Target, a DUF4440 domain-containing protein from Sphingomonas edaphi (possibly one domain of it): MFRYYLAVGAFWLASGLNTPVLAAPPSETDRRALEQLAADNDAAWNAKDVATIASQYADAGSVRVSPQSPVIVGRQPVTGFFNEAFSRRRGTHRHITNLDHIELISPDMAFADAAVRVEREEPDGTWVLVRTFRSVTIAVREGLAWKLRAVRAIPL

Starting 66-residue minibinder: EISEEMFREFYKAALRFYRRYLIKEGGDPSAASMSDEEIERRFDSLSREEQKRIVKMLLDEIAEQI

Predicted starting complex, target first:
């Protein structure tokens, strides 16, 4: 333990006496904004609103929706990907996302974990669970808005 | 517009899907132990129409997973 503190101290001196940026809990303002981003993404997904989904990605933002999917990089390829996927998917579905951990890696970069449920509406009006997964997300601040920089769905 | 890098990532996904296809529907369970290079050679030897059909099956699967 004592040697660990000396090594950490030497690191800070070598980095020019500035406090290094370490993972930290979000402010309440940032937590609310990131939770709102997730809620807005679910709403856009549920409405098949690809324009809104794509606007939530950073310019170089990326997504991988399953192990079978390629990584899709860039806002315009993300737009095309979701247009194609929604055109093929039949039925009414909904995402239910619960963020359960948020870390700020820097003032402008957050790492987030979420549990996601996907449900499908059946002909009788009931909703059945069709998929659950973890969403691991990097969000970045562009101006005053949080944007999705990397979204990775990890099957359970 | 799709970059060369993005096309390569999509092509890799198609090869992974094709391996699964051979095992389950293609009647060749030995595909599970084939090298990636052999899977690629077999996929590349398919007609253009058969390649398109495999890609469409992949896209349908992915659409169910968004």
């Amino acid at each position: 333990m004592f040697r660990y503190y000396l090594a950490v101290g030497a690191f800070w001196l070598a980095s020019g006496l500035n406090t290094p940026v370490l993972a930290a809990p979000p402010s309440e303002t940032d937590r609310r904004a990131l939770e709102q981003l997730a809620a807005d993404n679910d709403a856009a997904w549920n409405a098949k609103d690809v324009a809104t989904i794509a606007s939530q990605y950073a310019d170089a933002g990326s997504v991988r929706v399953s192990p079978q999917s390629p990584v899709i990089v860039g806002r315009q390829p993300v737009t095309g990907f979701f247009n194609e996927a929604f055109s093929r998917r039949r039925g009414t579905h909904r995402h239910i996302t619960n963020l359960d951990h948020i870390e700020l890696i820097s003032p402008d970069m957050a790492f987030a974990d979420a549990a996601v449920r996907v449900e499908r509406e059946e002909p009788d009006g009931t909703w059945v669970l069709v998929r659950t997964f973890r969403s691991v997300t990097i969000a970045v601040r562009e101006g005053l808005a949080w944007k999705l920089r990397a979204v990775r769905a990890i099957p359970l | 517009e799709i970059s060369e890098e993005m096309f390569r990532e999509f092509y890799k996904a198609a090869l992974r899907f094709y391996r699964r296809y051979l095992i389950k529907e293609g009647g060749d369970p030995s595909a599970a132990s084939m090298s990636d290079e052999e899977i690629e050679r077999r996929f590349d030897s398919l007609s253009r129409e058969e390649q398109k059909r495999i890609v469409k099956m992949l896209l349908d699967e992915i659409a169910e997973q968004i």

The target site combines a hydrophobic pocket (Trp45, Val65, Phe81, Phe82, Ala85, Phe86), a loop (Gln68 to Ile72) and several arginines, including Arg88 and Arg131. The binder meets it with its first and fourth helices and its last residue, Ile66. All structures and outcomes here come from computation, not measurement. Each round is compared with the parent sequence, the best design so far.

## Round 1

Q: What does Ile66→Glu do?

A: It is predicted to be harmful. Ile66 fills the target's pocket, and the variant cannot be placed reliably. Burying a charge among aromatic rings is probably costly.

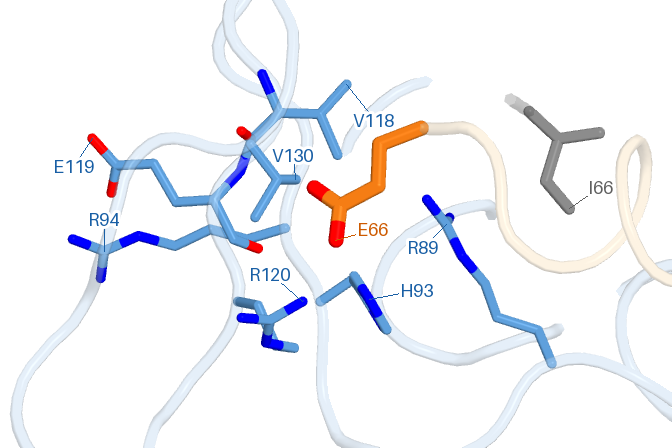
Ile66→Glu overlaid on the parent pose near target Arg89, His93 and Arg120, with the old side chain gray, the new orange and target residues blue. In every panel, a dashed line is a polar contact in that particular model; the description keeps to bonds found in a majority of the models.

## Round 2

Q: How does Glu37→Ala/Lys56→Ser/Ile66→Met fare?

A: The calculation disfavors it and finds no dependable binding position. In the parent, Glu37 has no steady target contact and Lys56 only grazes target Arg88. Pocket-filling Ile66 is the natural suspect, but the swaps are not separated here.

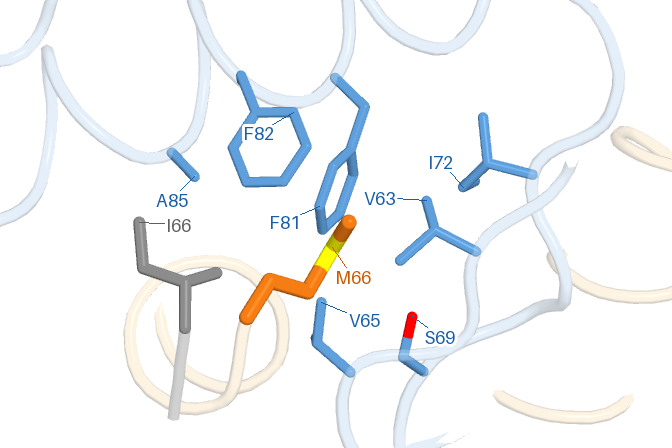
Ile66→Met overlaid on the parent pose near target Val65, Phe81 and Phe82.

## Round 3

Q: What about Arg20→His/Glu61→Ala/Gln65→Tyr?

A: The predicted effect is negative, and the pose is uncertain. Arg20 and Glu61 merely brush target Gln68, whereas Gln65 hydrogen-bonds to target Ser66 and Gln68. A bulky tyrosine may be unable to reproduce those bonds.

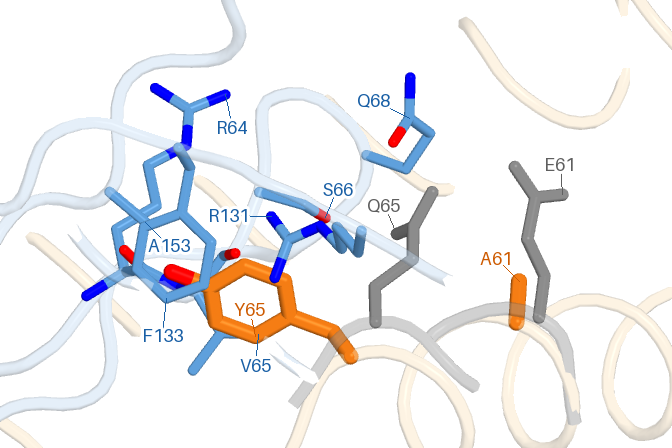
Gln65→Tyr/Glu61→Ala overlaid on the parent pose near target Ser66, Gln68 and Arg131.

## Round 4

Q: What follows from Glu61→Ser alone?

A: This swap is predicted to be damaging, with no reliable pose. Glu61's faint contact with target Gln68 does not explain that. Serine may weaken the fourth helix, or the lost charge may matter near the target's arginines.

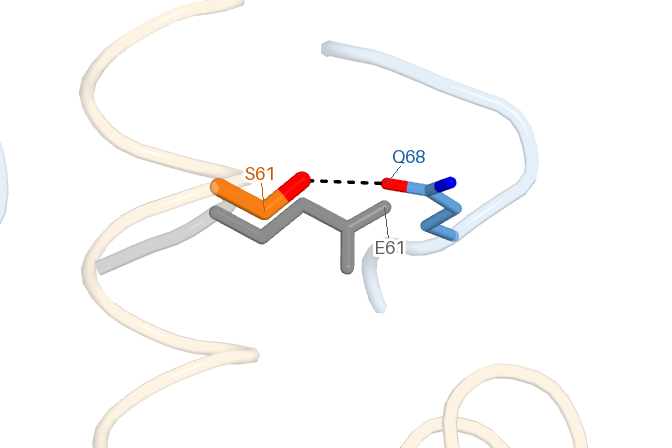
Glu61→Ser beside target Gln68.

## Round 5

Q: How does Arg20→Ile/Glu61→Gly/Glu64→Lys compare?

A: It is disfavored, and its placement is unresolved. All three original residues are peripheral, with Glu64 skimming target Arg89 and Arg90. Lysine there could be repelled, and glycine could loosen the helix.

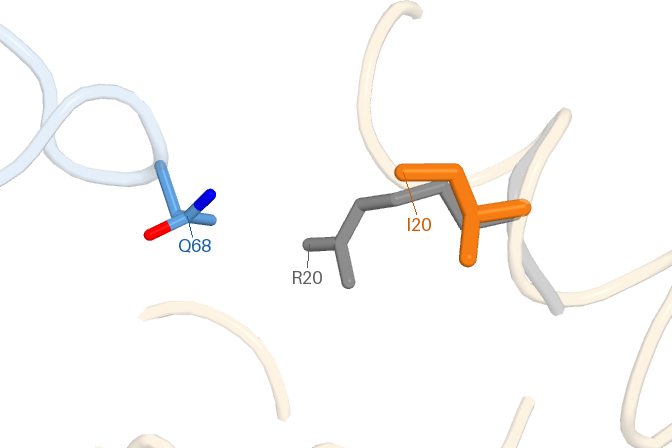
Arg20→Ile overlaid on the parent pose near target Gln68.

## Round 6

Q: What comes of Phe10→Tyr/Ala63→Glu/Glu64→Gln?

A: The combination is predicted to be harmful, again without a trustworthy pose. Phe10 rests on target Pro70, and Ala63 sits against target Ala85 and Arg88. Larger, more polar groups may fit these contacts poorly.

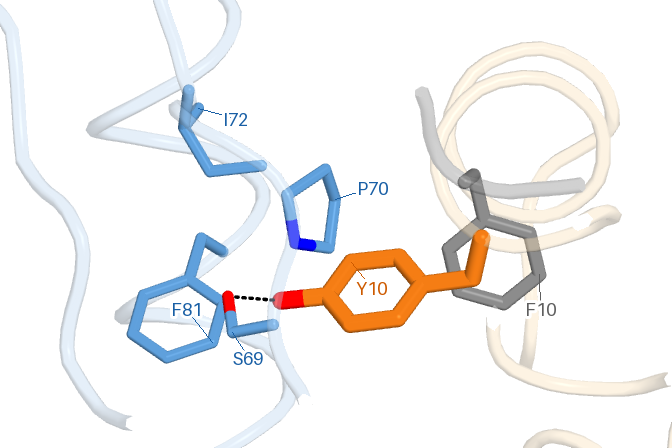
Phe10→Tyr with target Ser69, Pro70, Ile72 and Phe81.

## Round 7

Q: What does Ile66→Met do by itself?

A: Its predicted effect is negative, and the binder finds no convincing position. Methionine is hydrophobic like isoleucine but more flexible, so it may anchor this parent less firmly in the target's pocket.

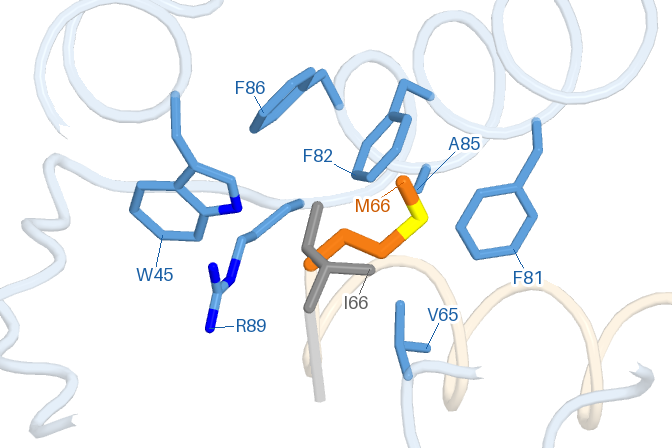
Ile66→Met overlaid on the parent pose among target Trp45, Phe81, Phe82 and Phe86.

## Round 8

Q: And Arg16→Pro/Pro29→Glu/Ile66→Met?

A: This set is predicted to be highly advantageous and becomes the parent sequence. Met66 keeps most of isoleucine's pocket contacts, though not target Val65. Binder Lys56, Leu59 and Gln65 now lean on target Arg88, Glu84 and Arg131, respectively, while Gln65 loses its bond to target Gln68.

Since Ile66→Met alone is disfavored, the gain needs at least one companion swap. Neither Pro16 nor Glu29 steadily touches the target, but Arg16 lay near target Arg64, so relief of charge repulsion is plausible. Moving a proline from the second helix to the first could also reshape the binder.

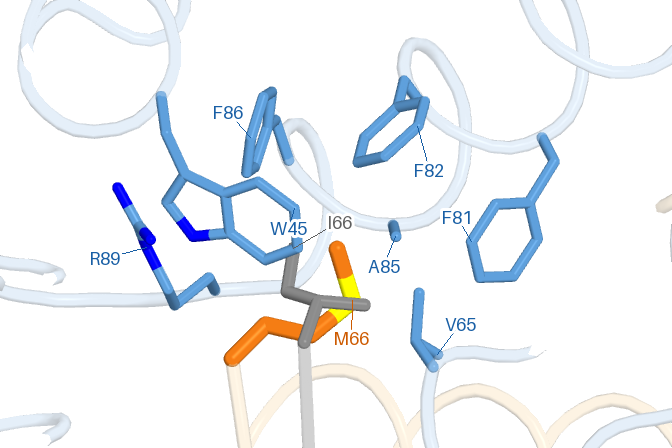
Ile66→Met among target Trp45, Phe81, Phe82, Ala85 and Phe86.

## Round 9

Q: What is the effect of Lys56→Asn/Leu58→Ala/Met66→Val?

A: The calculation disfavors it. Asn56 gains hydrogen bonds to target Arg88, but Ala58 loses a light touch on target Gln68. Val66 trades target Phe86 for Val65, and its backbone bond moves from target Arg89 to Arg131. Valine may underfill the pocket.

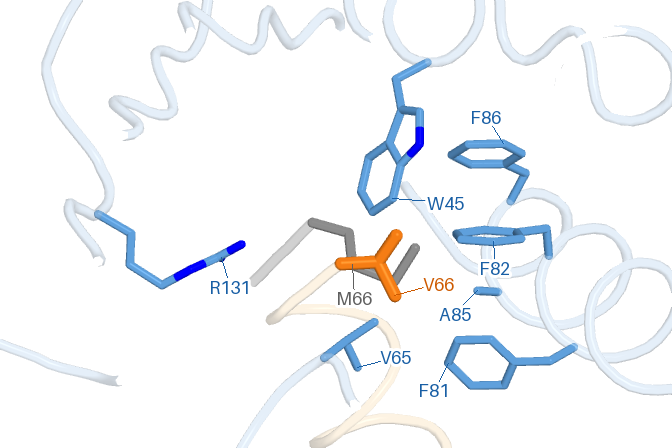
Met66→Val with target Trp45, Val65, Phe86 and Arg131.

## Round 10

Q: Where does Glu9→Asp/Ala63→Phe/Gln65→Asn lead?

A: It is predicted to be very damaging. The shorter Asp9 leaves target Ile72, and Asn65 loses its hold on target Arg131. Phe63 adds contacts with target Phe81 and Glu84, yet binder Met66 loses target Trp45 and Phe86. The large ring may lever the anchor outward.

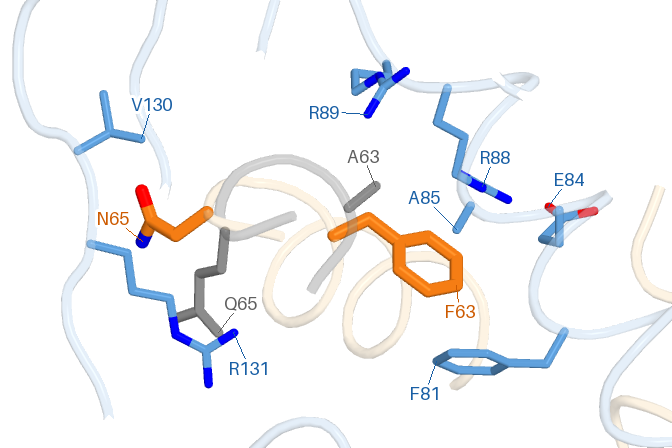
Ala63→Phe/Gln65→Asn with target Phe81, Ala85, Arg88 and Arg131.

## Round 11

Q: How does Glu9→Lys/Lys56→Tyr/Gln65→Ile perform?

A: The predicted effect is strongly negative, with no credible pose. The replaced residues contact target Ile72, Arg88 and Arg131, respectively. Branched, nonpolar isoleucine may suit the last poorly, but any of the three could be responsible.

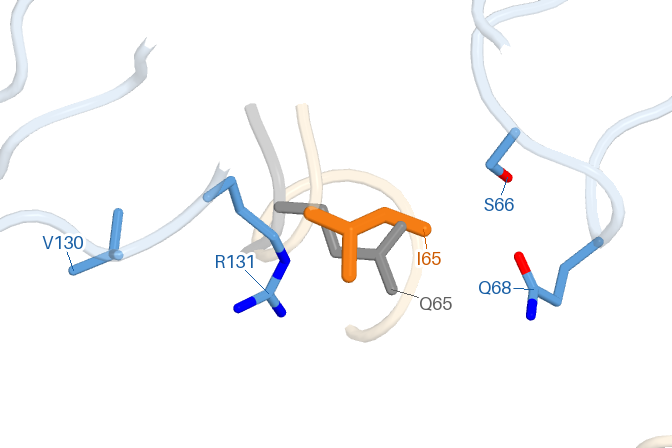
Gln65→Ile with target Ser66, Gln68, Val130 and Arg131.

## Round 12

Q: What happens with Asp60→Glu?

A: It is predicted to be harmful. Glu60 still touches target Arg88, but the salt bridge disappears. Binder Leu59 also leaves target Glu84, while binder Met6 gains target Phe81. With charge unchanged, the extra carbon probably misplaces the carboxylate.

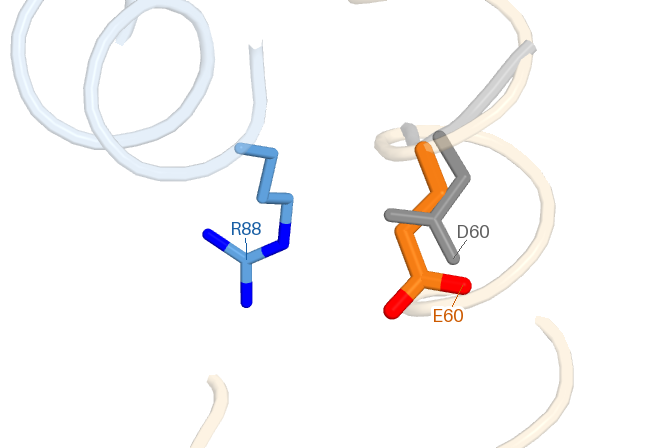
Asp60→Glu beside target Arg88.

## Round 13

Q: What results from Met6→Gln/Ile62→Arg/Met66→Phe?

A: The calculation strongly disfavors it and cannot settle on a pose. Three hydrophobic residues change: Met6 against target Glu84, Ile62 against the target's loop and Phe81, and Met66 in the pocket. Arginine may be repelled, and phenylalanine may be too bulky.

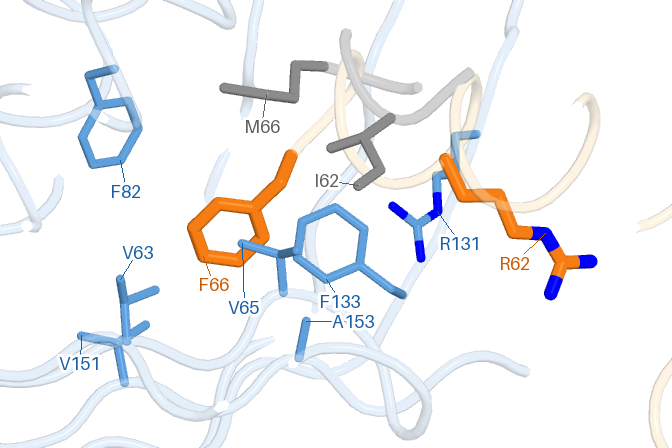
Met66→Phe/Ile62→Arg with target Val65, Phe82, Arg131 and Phe133.

## Round 14

Q: What does Glu9→Met bring?

A: It is predicted to be helpful and is carried forward. Met9, in the first helix, keeps contact with target Ile72 and adds target Pro77. A long nonpolar chain likely suits these hydrophobic neighbours better than a carboxylate.

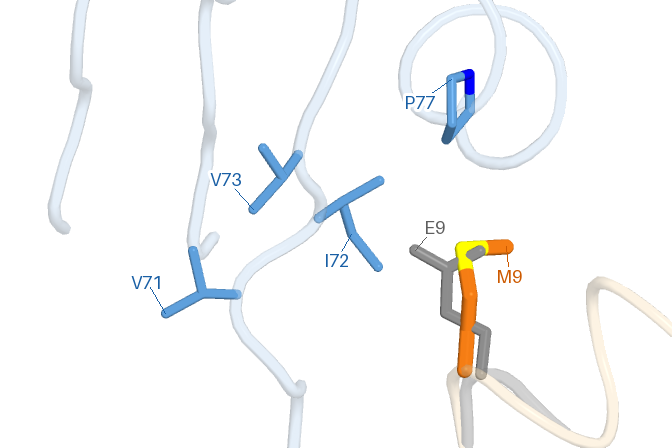
Glu9→Met with target Ile72, Val73 and Pro77.

## Round 15

Q: How does Met9→Ser/Ile62→Ala/Gln65→Gly fare?

A: This trio is predicted to be severely damaging. Ser9 loses target Ile72, Ala62 loses target Gln68 and Phe81, and Gly65 hardly meets target Arg131. Binder Lys56 and Ala63 also leave target Arg88. Despite small gains elsewhere, the shrunken side chains probably leave gaps.

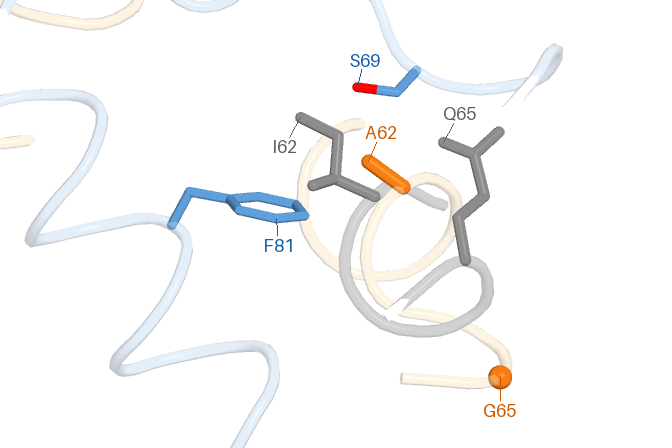
Ile62→Ala/Gln65→Gly near target Ser69 and Phe81, with the parent overlaid on the new pose.

## Round 16

Q: What about Lys12→Glu/Ala13→Val/Lys56→Ser?

A: The calculation favors it, and all three swaps are kept. Val13 nestles against target Gln68 and Pro70, which alanine scarcely reached. Ser56 hydrogen-bonds to target Arg88, replacing a like-charged neighbour, while Glu12 makes no steady contact. Binder Leu58 and Glu61 now engage target Gln68, although Met66 loses target Phe86. No swap can be credited individually.

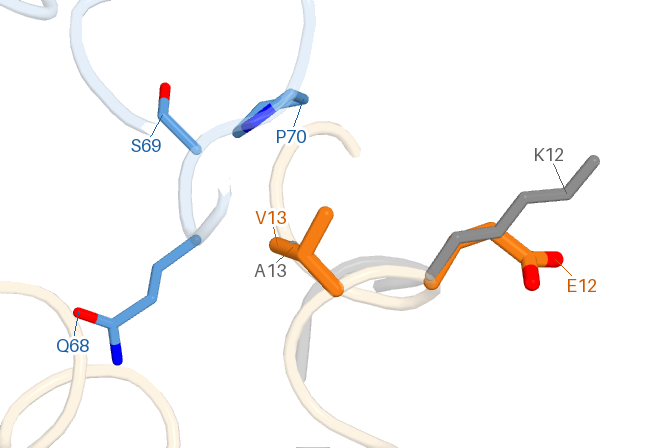
Ala13→Val/Lys12→Glu with target Gln68, Ser69 and Pro70.

## What the target wants

Round 16 gives the best design, predicted to be far better than the start, with a confidently modelled interface.

Final sequence: EISEEMFRMFYEVALPFYRRYLIKEGGDESAASMSDEEIERRFDSLSREEQKRIVSMLLDEIAEQM

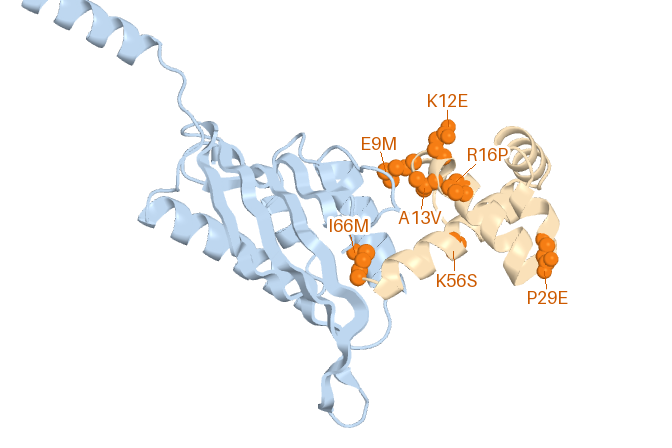
The final complex, target pale blue and binder pale orange, with side chains that differ from the start as orange spheres.

The predictions favor a medium-sized hydrophobic anchor at binder position 66, among target Trp45, Phe81, Phe82 and Ala85. Methionine serves only alongside other swaps. Around it, the favored design keeps small Ala63, Ile62 against the target's loop, and Gln65 at target Arg131.

At target Arg88, the predictions favor Asp60's salt bridge, accompanied by Leu59 and a small polar residue at binder position 56. Along the target's loop they favor Glu61 and nonpolar Phe10 and Val13. Methionine is also preferred at binder position 9, though it is not among the final model's main contacts.

They argue against a charged anchor, lengthening Asp60 and trimming Glu61 to serine. Evidence from combined swaps also cautions against bulk at binder position 63, shrinking positions 62 and 65, and positive charges near the target's arginines.